The target was peptide-methionine (R)-S-oxide reductase.

Target sequence: MIDRRATLLAFAASGAAVAGLAASSLAAGWRARAAEAEEGKTFPLVKSDDEWRRLLPSEQYRVLRGHGTEPSGSSPLDREKRAGTFHCAGCDQALFASGDKFESGTGWPSFTRPLDGAVGKRVDRSFFMTRTEVHCANCGGHLGHVFEDGPPPTGLRYCMNGIAMTFKPAANGPA

Starting minibinder sequence: MTEEEREEARRQFREYLERFLSGEMDAAELREALQANPGIREYAGDLRDIIVQYSLSEKYLPQIRRAIREYLAAQ

Predicted starting complex, target first:
Amino acid sequence: MIDRRATLLAFAASGAAVAGLAASSLAAGWRARAAEAEEGKTFPLVKSDDEWRRLLPSEQYRVLRGHGTEPSGSSPLDREKRAGTFHCAGCDQALFASGDKFESGTGWPSFTRPLDGAVGKRVDRSFFMTRTEVHCANCGGHLGHVFEDGPPPTGLRYCMNGIAMTFKPAANGPA
Amino acid sequence: MTEEEREEARRQFREYLERFLSGEMDAAELREALQANPGIREYAGDLRDIIVQYSLSEKYLPQIRRAIREYLAAQ
């Protein structure tokens, strides 16, 4: 009787370990699948993962290459209001114009549209939700997600990680 | 974050999620409550961020409710 209960507990412990690994694996698997979602895509700029780790500060690497999300409200780019252009922090490709930026109330920089040809998109499933992932068209670096709840003229909200971008002010803009 | 701060954040997060599922709070109220609480932001991570990201439109509410139920069931 006791040995059979111990045997069942061992199987339950194995099941619990599998469940714990499954929970962690789901989060990691979705991040890994997001990082690998470009299997059928090639990008103009290709660097090894080791090169990216050496080039990028760890938080930029975690977002651009590891598909992380910065904490909401953590980037000063959410509050950036000057005329200028937002660029990929990984490869310096121009991504968004300041004129397409709007305040979403979410704590992430938000845009109605990207610059022409600047981004790629892919379907992303996480937490039983379907999102559209947005990445730099030049290097494949993860930027954020796009939603269909944005303002005119597009109805789109490109919800971007500020740490995945840098801002270049307009040199002689209307300031 | 202290252990007391973590436990309080956990308790408040559960309370807001349960009130949302029961209909006592709507999605905008949930988003505002979550954004007003830095302890929850530090504690709850990705799920809190996903709820805030989806909170602007009723179109995503069924998915948010499912994600919340799964979270609460795993607690």
């Amino acid at each position: 009787m006791i040995d059979r209960r111990a045997t069942l507990l061992a199987f339950a412990a194995s099941g619990a370990a599998v469940a714990g690994l499954a929970a962690s694996s789901l989060a990691a698997g979705w991040r890994a699948r997001a990082a690998e979602a470009e299997e059928g895509k090639t990008f103009p700029l290709v660097k090894s993962d080791d090169e990216w780790r050496r080039l990028l500060p760890s938080e930029q690497y975690r977002v651009l290459r590891g598909h992380g999300t910065e904490p909401s409200g953590s980037s000063p780019l959410d509050r950036e209001k000057r005329a200028g252009t937002f660029h990929c922090a990984g490869c310096d490709q121009a991504l968004f114009a300041s004129g397409d930026k709007f305040e979403s109330g979410t704590g992430w920089p938000s845009f109605t549209r990207p610059l022409d040809g600047a981004v790629g998109k892919r379907v992303d499933r996480s937490f039983f939700m379907t999102r559209t992932e947005v990445h730099c068209a030049n290097c494949g670096g993860h930027l954020g997600h796009v939603f269909e709840d944005g303002p005119p003229p597009t109805g789109l909200r490109y919800c971007m990680n500020g740490i995945a971008m840098t801002f270049k002010p307009a040199a002689n803009g209307p300031a | 974050m202290t252990e007391e701060e973590r436990e309080e954040a956990r308790r408040q997060f559960r309370e807001y999620l349960e009130r949302f599922l029961s209909g006592e709070m709507d999605a905008a109220e949930l988003r505002e409550a979550l954004q007003a609480n830095p302890g929850i932001r530090e504690y709850a991570g990705d799920l809190r961020d996903i709820i805030v990201q989806y909170s602007l439109s009723e179109k995503y509410l069924p998915q948010i409710r499912r994600a919340i139920r799964e979270y609460l069931a795993a607690q």

All structures were computed, and every judgment about binding came from a prediction of the interface rather than a measurement.

The first candidate swapped binder arginine 41 to phenylalanine and leucine 47 to glutamate. The arginine had touched target Pro71 and hydrogen-bonded to the Ser72 backbone, while the leucine had no stable partner. Predicted affinity rose, making this the current lead. In a shifted pose, the phenylalanine lay against target Pro71 and the glutamate against Phe127. An aromatic ring may suit the proline's nonpolar face, although neither swap was tested alone.

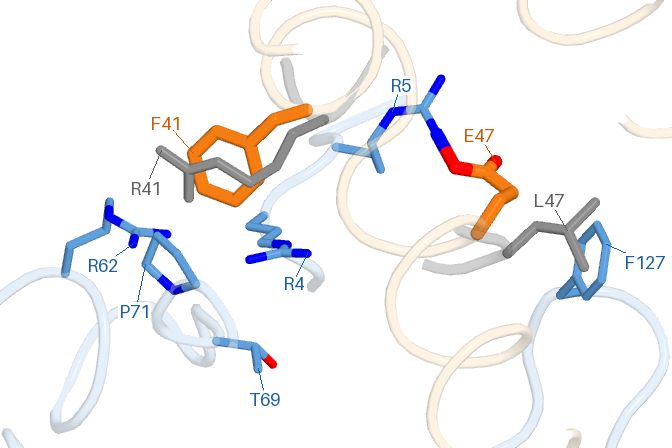
Arginine 41 to phenylalanine and leucine 47 to glutamate near target Pro71 and Phe127, with the old binder overlaid on the new pose (old side chains gray, new orange, target blue). In every panel, a dashed line is a polar contact in that particular model; some don't hold up in repeat predictions, and the text doesn't count them.

Next came aspartate 46 to glutamate and glutamine 53 to tryptophan, both in the binder's fourth helix. The aspartate had paired with target Arg4; the glutamine had contacted Trp108 and Phe147 and hydrogen-bonded to Arg131 and Arg157. This candidate ranked lower. The tryptophan reached target Thr69, His145 and Cys159 but lost those hydrogen bonds, suggesting that bulk could not replace them.

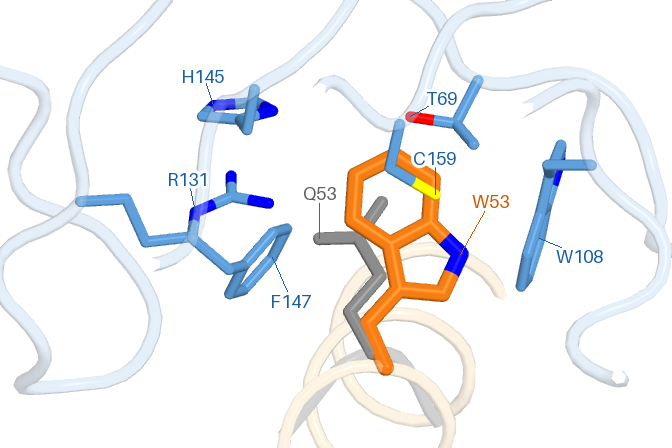
Glutamine 53 to tryptophan among target Trp108, Arg131, His145 and Phe147.

Aspartate 46 to glutamate was retried with aspartate 49 to alanine and leucine 56 to arginine. On the target, the aspartates had contacted Arg4 and Thr69 respectively, and the leucine, from a binder loop, Thr106 and Arg157. Predicted affinity rose sharply, and all three swaps were kept. The glutamate hydrogen-bonded to target Thr69 and formed a salt bridge with Arg131, the alanine fitted against Thr69 and Trp108, and the arginine bonded to the backbones of Ser104 and Asp149. These polar links probably outweighed any repulsion from nearby target Arg157.

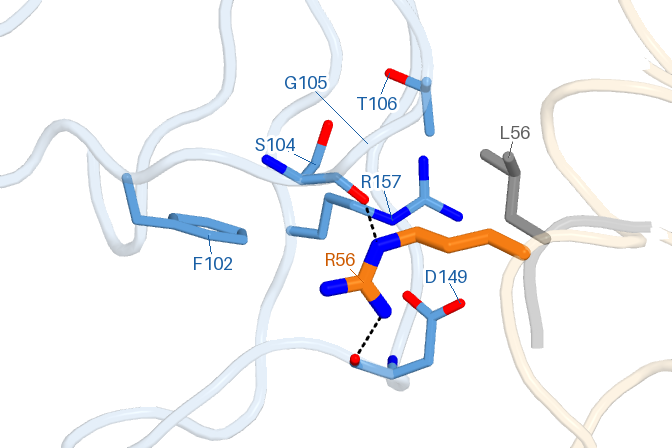
Leucine 56 to arginine beside target Ser104, Asp149 and Arg157.

Another candidate combined glutamine 53 to threonine, arginine 56 to histidine, serine 57 to arginine and lysine 59 to asparagine. The old residues had hydrogen-bonded to target partners including Arg131, Ser104, Asp149 and Glu148, respectively. It ranked far worse than the current lead. The threonine retained only target Phe147, the histidine only Thr106, and the asparagine nothing. The new arginine's salt bridge to target Asp149, made close to positively charged Arg157, apparently could not compensate.

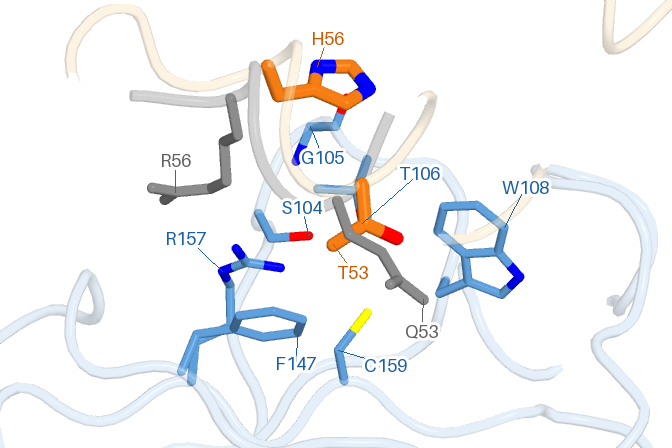
Glutamine 53 to threonine and arginine 56 to histidine near target Thr106, Phe147 and Arg157.

Glutamate 47 to tryptophan, glutamine 53 to valine and isoleucine 64 to leucine followed. The glutamate had touched target Phe127, the isoleucine Phe127 and Met129, and the glutamine had bonded to Arg131 and Arg157. The set was predicted to weaken binding. The tryptophan stayed on target Phe127 and the leucine lost contact. The valine still met target Trp108 and Phe147 but made no hydrogen bonds, again suggesting a need for polarity there.

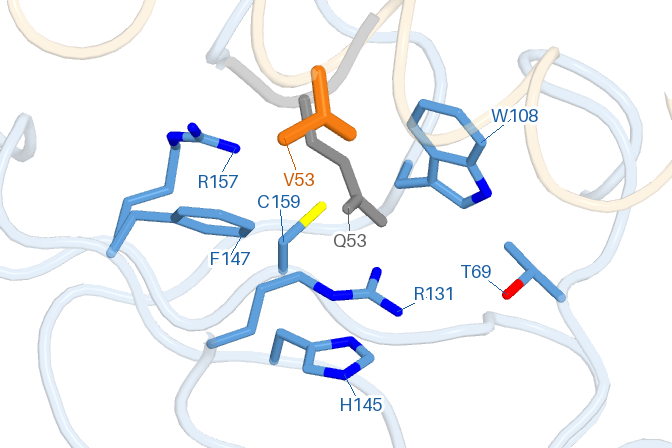
Glutamine 53 to valine near target Trp108, Arg131 and Phe147.

Glutamine 35 to lysine was paired with alanine 49 to phenylalanine. The glutamine had hydrogen-bonded to target Ser72, and the alanine had rested on Thr69 and Trp108. Predicted affinity fell steeply. The lysine only grazed target Ser72, and the phenylalanine gained no partners, so a lost bond and crowding were both plausible causes.

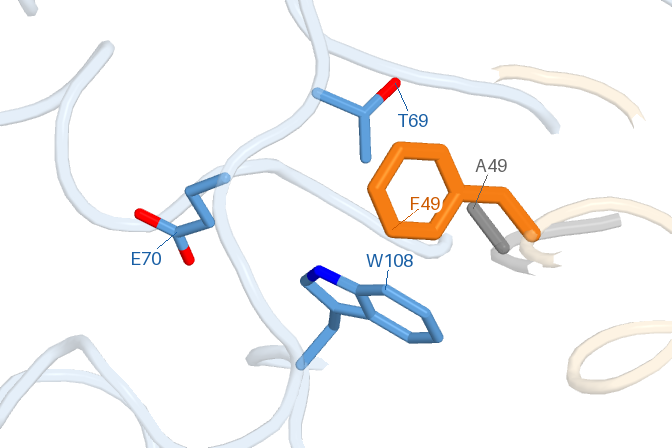
Alanine 49 to phenylalanine beside target Thr69, Glu70 and Trp108.

Valine 52 to isoleucine and isoleucine 64 to leucine altered contacts with target Trp108 and with Phe127 and Met129, respectively. The candidate ranked higher and became the current lead. Binder Ile52 now reached target Thr106 as well, and binder Gln35 bonded to that residue's backbone. Since the leucine made only marginal contact, the extra methyl group at position 52 was the likelier contributor.

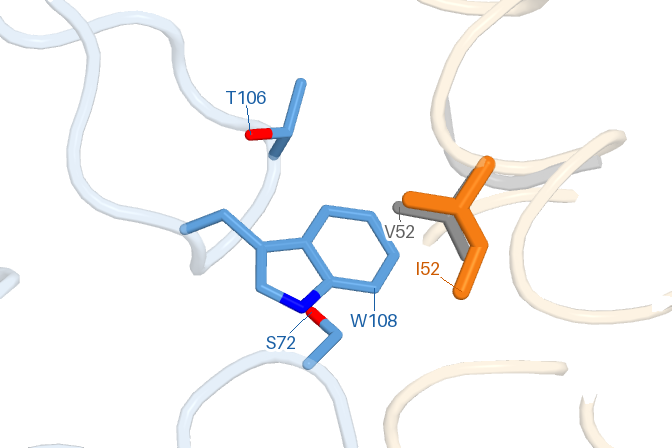
Valine 52 to isoleucine near target Thr106 and Trp108.

The next swaps were serine 57 to tyrosine and alanine 67 to glutamate. The serine had hydrogen-bonded to target Asp149, and the alanine, in the fifth helix, had nestled against Phe127, Phe128 and Met129. Together they were predicted to diminish binding greatly. The tyrosine touched target Asp149 without the bond, and the glutamate kept only Phe128, probably because charge suited this nonpolar patch poorly.

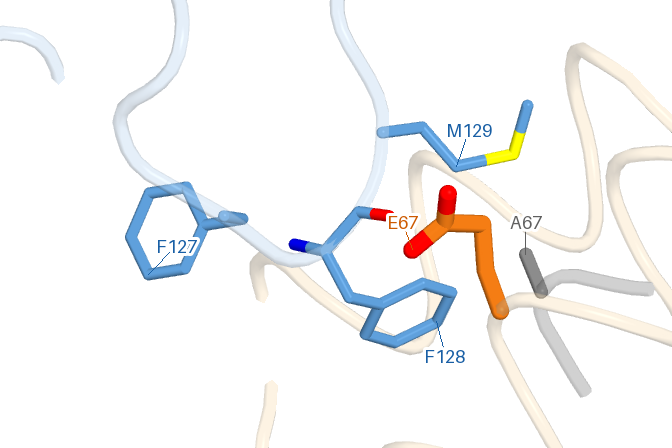
Alanine 67 to glutamate beside target Phe127, Phe128 and Met129.

Phenylalanine 41 to tryptophan and isoleucine 51 to phenylalanine replaced residues lying on target Pro71 and Phe127. Predicted affinity was essentially unchanged, and the current lead stood. The tryptophan added target Ser72 and Trp108 while the new phenylalanine lost contact, so gains and losses may have cancelled.

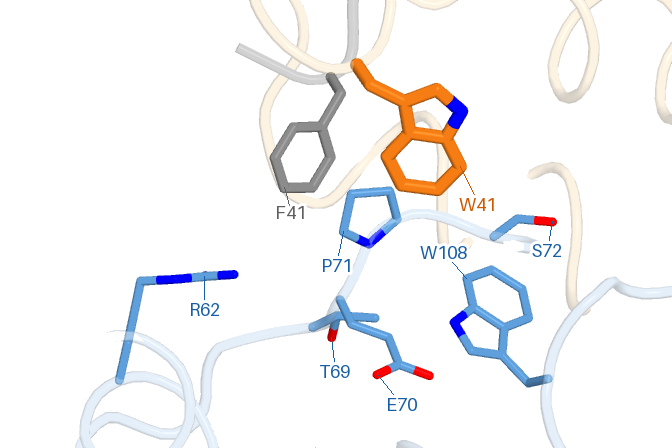
Phenylalanine 41 to tryptophan near target Pro71, Ser72 and Trp108.

A further candidate carried glutamine 35 to methionine, arginine 48 to asparagine, isoleucine 50 to threonine and glutamine 63 to glutamate. On the target, these residues had respectively bonded to Ser72 and Thr106; brushed Pro71 and Ser72; contacted Ser126, Phe127, Met129 and Arg131; and touched Met129. It ranked better and took over as the current lead. The methionine rested on target Thr106, the asparagine was free, and the glutamate remained on Met129. The threonine kept target Phe127 and hydrogen-bonded to Ser126 and Arg131, a plausible but unisolated source of the gain.

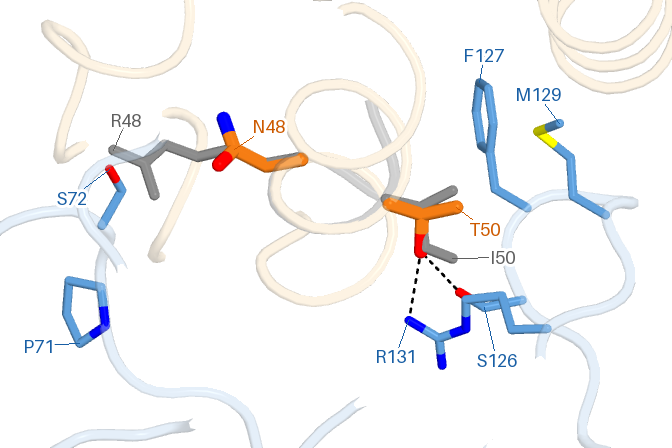
Isoleucine 50 to threonine and arginine 48 to asparagine with target Ser72, Ser126 and Arg131.

Phenylalanine 41 to tyrosine, alanine 44 to leucine, tyrosine 54 to histidine and arginine 56 to isoleucine were then combined. The phenylalanine had covered target Glu70 and Pro71, and the alanine nothing. The tyrosine had contacted target Met129, Arg131 and Phe147 and bonded to the Thr130 backbone, while the arginine had held Ser104 and Asp149. The candidate ranked much lower. The pose shifted, and of the new residues only the histidine engaged the target, around Trp108, Arg131 and Phe147. Losing the bonds to the target backbone may have unseated the binder.

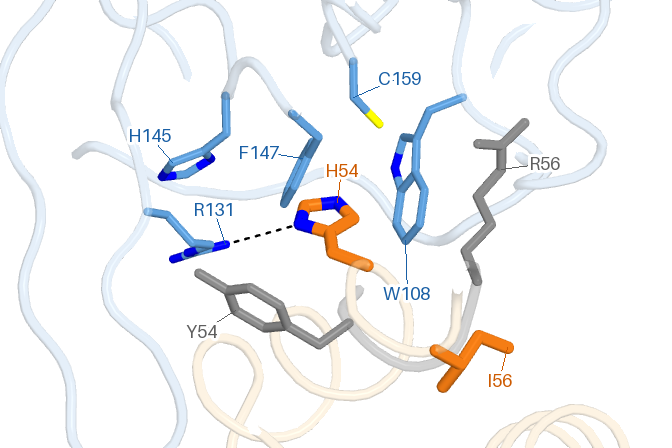
Tyrosine 54 to histidine and arginine 56 to isoleucine with target Trp108, Arg131 and Phe147, the old binder overlaid on the new pose.

Another set comprised phenylalanine 13 to methionine, glutamate 47 to asparagine, alanine 49 to isoleucine and alanine 67 to leucine. The phenylalanine had lain outside the interface; the others had met target Phe127, Thr69 and Trp108, and the Phe127 to Met129 patch, respectively. Predicted affinity fell markedly. Those contacts persisted and the asparagine added target Phe11, but hydrogen bonds to Thr69 and Ser126 disappeared elsewhere. Enlarging the alanines may have displaced their neighbours.

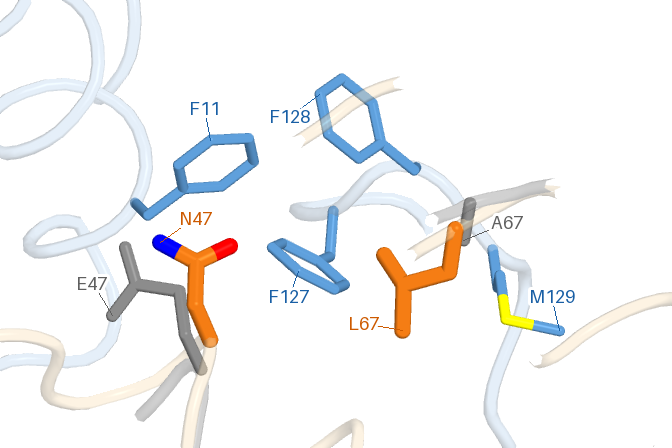
Alanine 67 to leucine and glutamate 47 to asparagine near target Phe11, Phe127 and Met129, the old binder overlaid on the new pose.

Alanine 49 to isoleucine recurred with leucine 17 to aspartate and methionine 35 to glutamate. The alanine had faced target Thr69 and Trp108, the methionine Thr106, and the leucine no target residue. This was predicted to weaken binding substantially. The isoleucine kept the same partners, the glutamate merely skimmed target Ser72, and binder Thr50 lost its hydrogen bonds. Crowding was again possible, as was disturbance of the binder's fold by the aspartate.

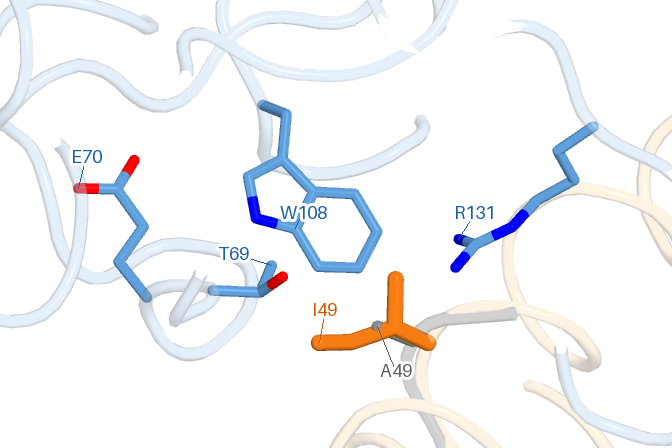
Alanine 49 to isoleucine near target Thr69, Trp108 and Arg131.

Phenylalanine 41 to valine, glutamate 70 to aspartate and tyrosine 71 to glutamate changed binder residues that had touched target Glu70 and Pro71, Phe128, and Phe127 and Phe128, respectively. The candidate ranked worse. The valine kept only target Pro71, the aspartate lost contact, and the glutamate scarcely reached Phe128. Reduced cover of these nonpolar rings was the likely cost.

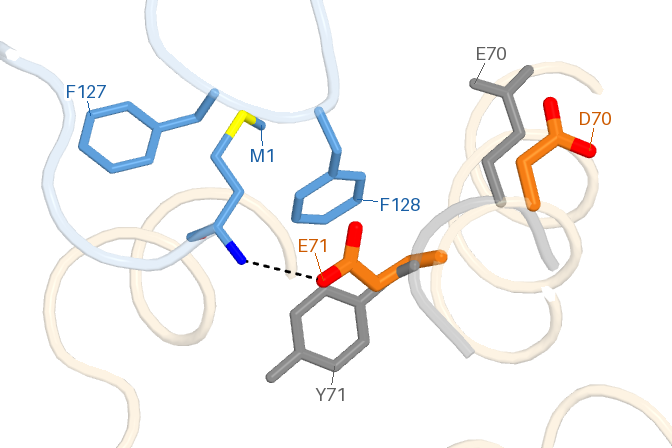
Binder tyrosine 71 to glutamate and glutamate 70 to aspartate beside target Phe127 and Phe128.

Phenylalanine 41 to glycine, tyrosine 54 to glutamate, arginine 56 to glycine and isoleucine 68 to valine came next. The old residues' target partners had included Pro71, Phe147, Asp149 and Phe127, respectively. Predicted affinity dropped far below that of the current lead. The binder could not be placed reliably, so no new contacts could explain the result, though removing several anchors at once was a plausible cause.

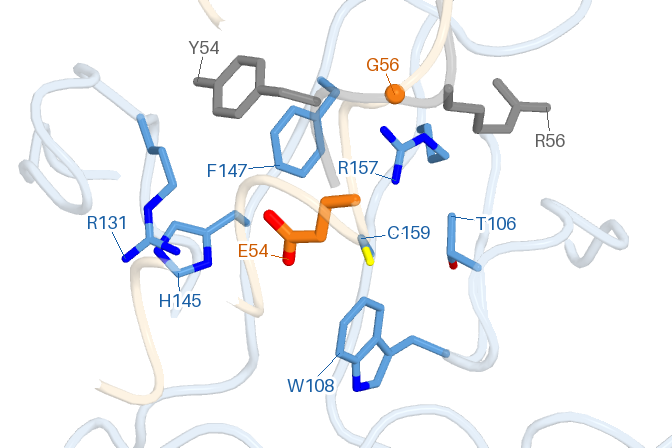
Tyrosine 54 to glutamate and arginine 56 to glycine, overlaid on the earlier pose near target Arg131, Phe147 and Arg157.

Glutamate 15 to aspartate and glycine 39 to alanine affected binder residues with no lasting target contact. The candidate ranked about level and was not adopted. Neither new residue engaged the target, and the loss of binder Lys59's salt bridge to target Glu148 appeared to matter little.

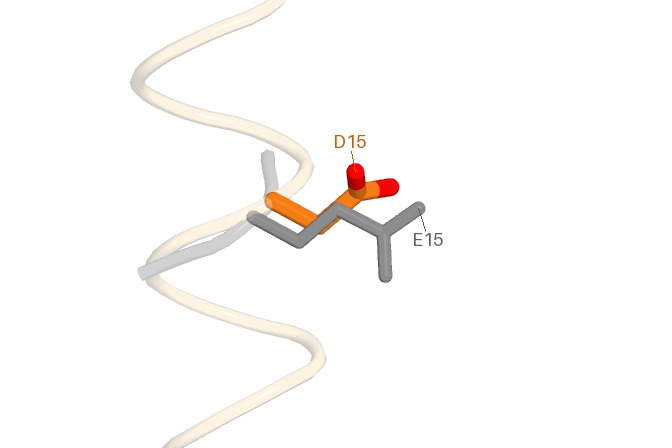
Glutamate 15 to aspartate, with no target residue close enough to draw.

The best design overall was therefore the candidate that introduced binder Met35, Asn48, Thr50 and Glu63, while retaining Phe41, Glu46, Glu47, Ala49, Ile52, Arg56 and Leu64 from earlier swaps. It ranked far higher than the start, with a confidently predicted interface.

Final sequence: MTEEEREEARRQFREYLERFLSGEMDAAELREALMANPGIFEYAGEENATIIQYSRSEKYLPELRRAIREYLAAQ

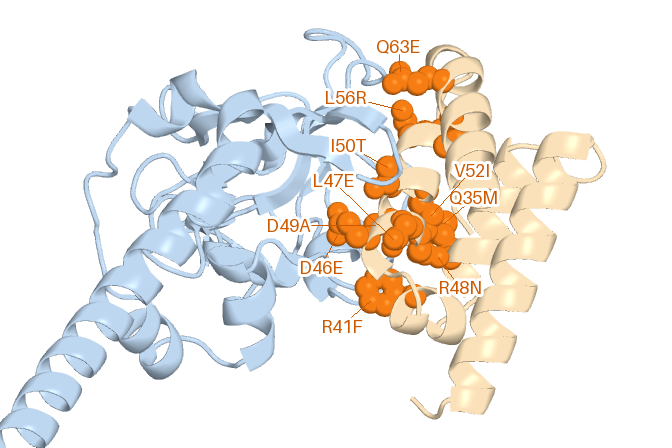
The final complex, with the target pale blue, the binder pale orange and side chains that differ from the start as orange spheres.

The predictions favored a binder whose fourth helix and following loop combined close packing with specific polar links. Binder Glu46, Thr50 and Gln53 converged on target Arg131, while binder Tyr54 and Arg56 bonded to the target backbone. Target Trp108 was best met by a small residue at binder position 49 and a branched nonpolar one at 52, and target Pro71 by a nonpolar aromatic ring at 41. The target's Phe127 to Met129 patch suited a small alanine at 67, with binder Ile68 and Tyr71 providing cover.

The predictions disfavored candidates that enlarged binder Ala49 or Ala67, replaced Gln53, Tyr54 or Arg56, put bulk at 57, or placed charge at 35, 67 or 71. Because swaps always came in groups, these preferences remained inferences, best supported at positions 49, 53 and 56, where several different replacements pointed the same way.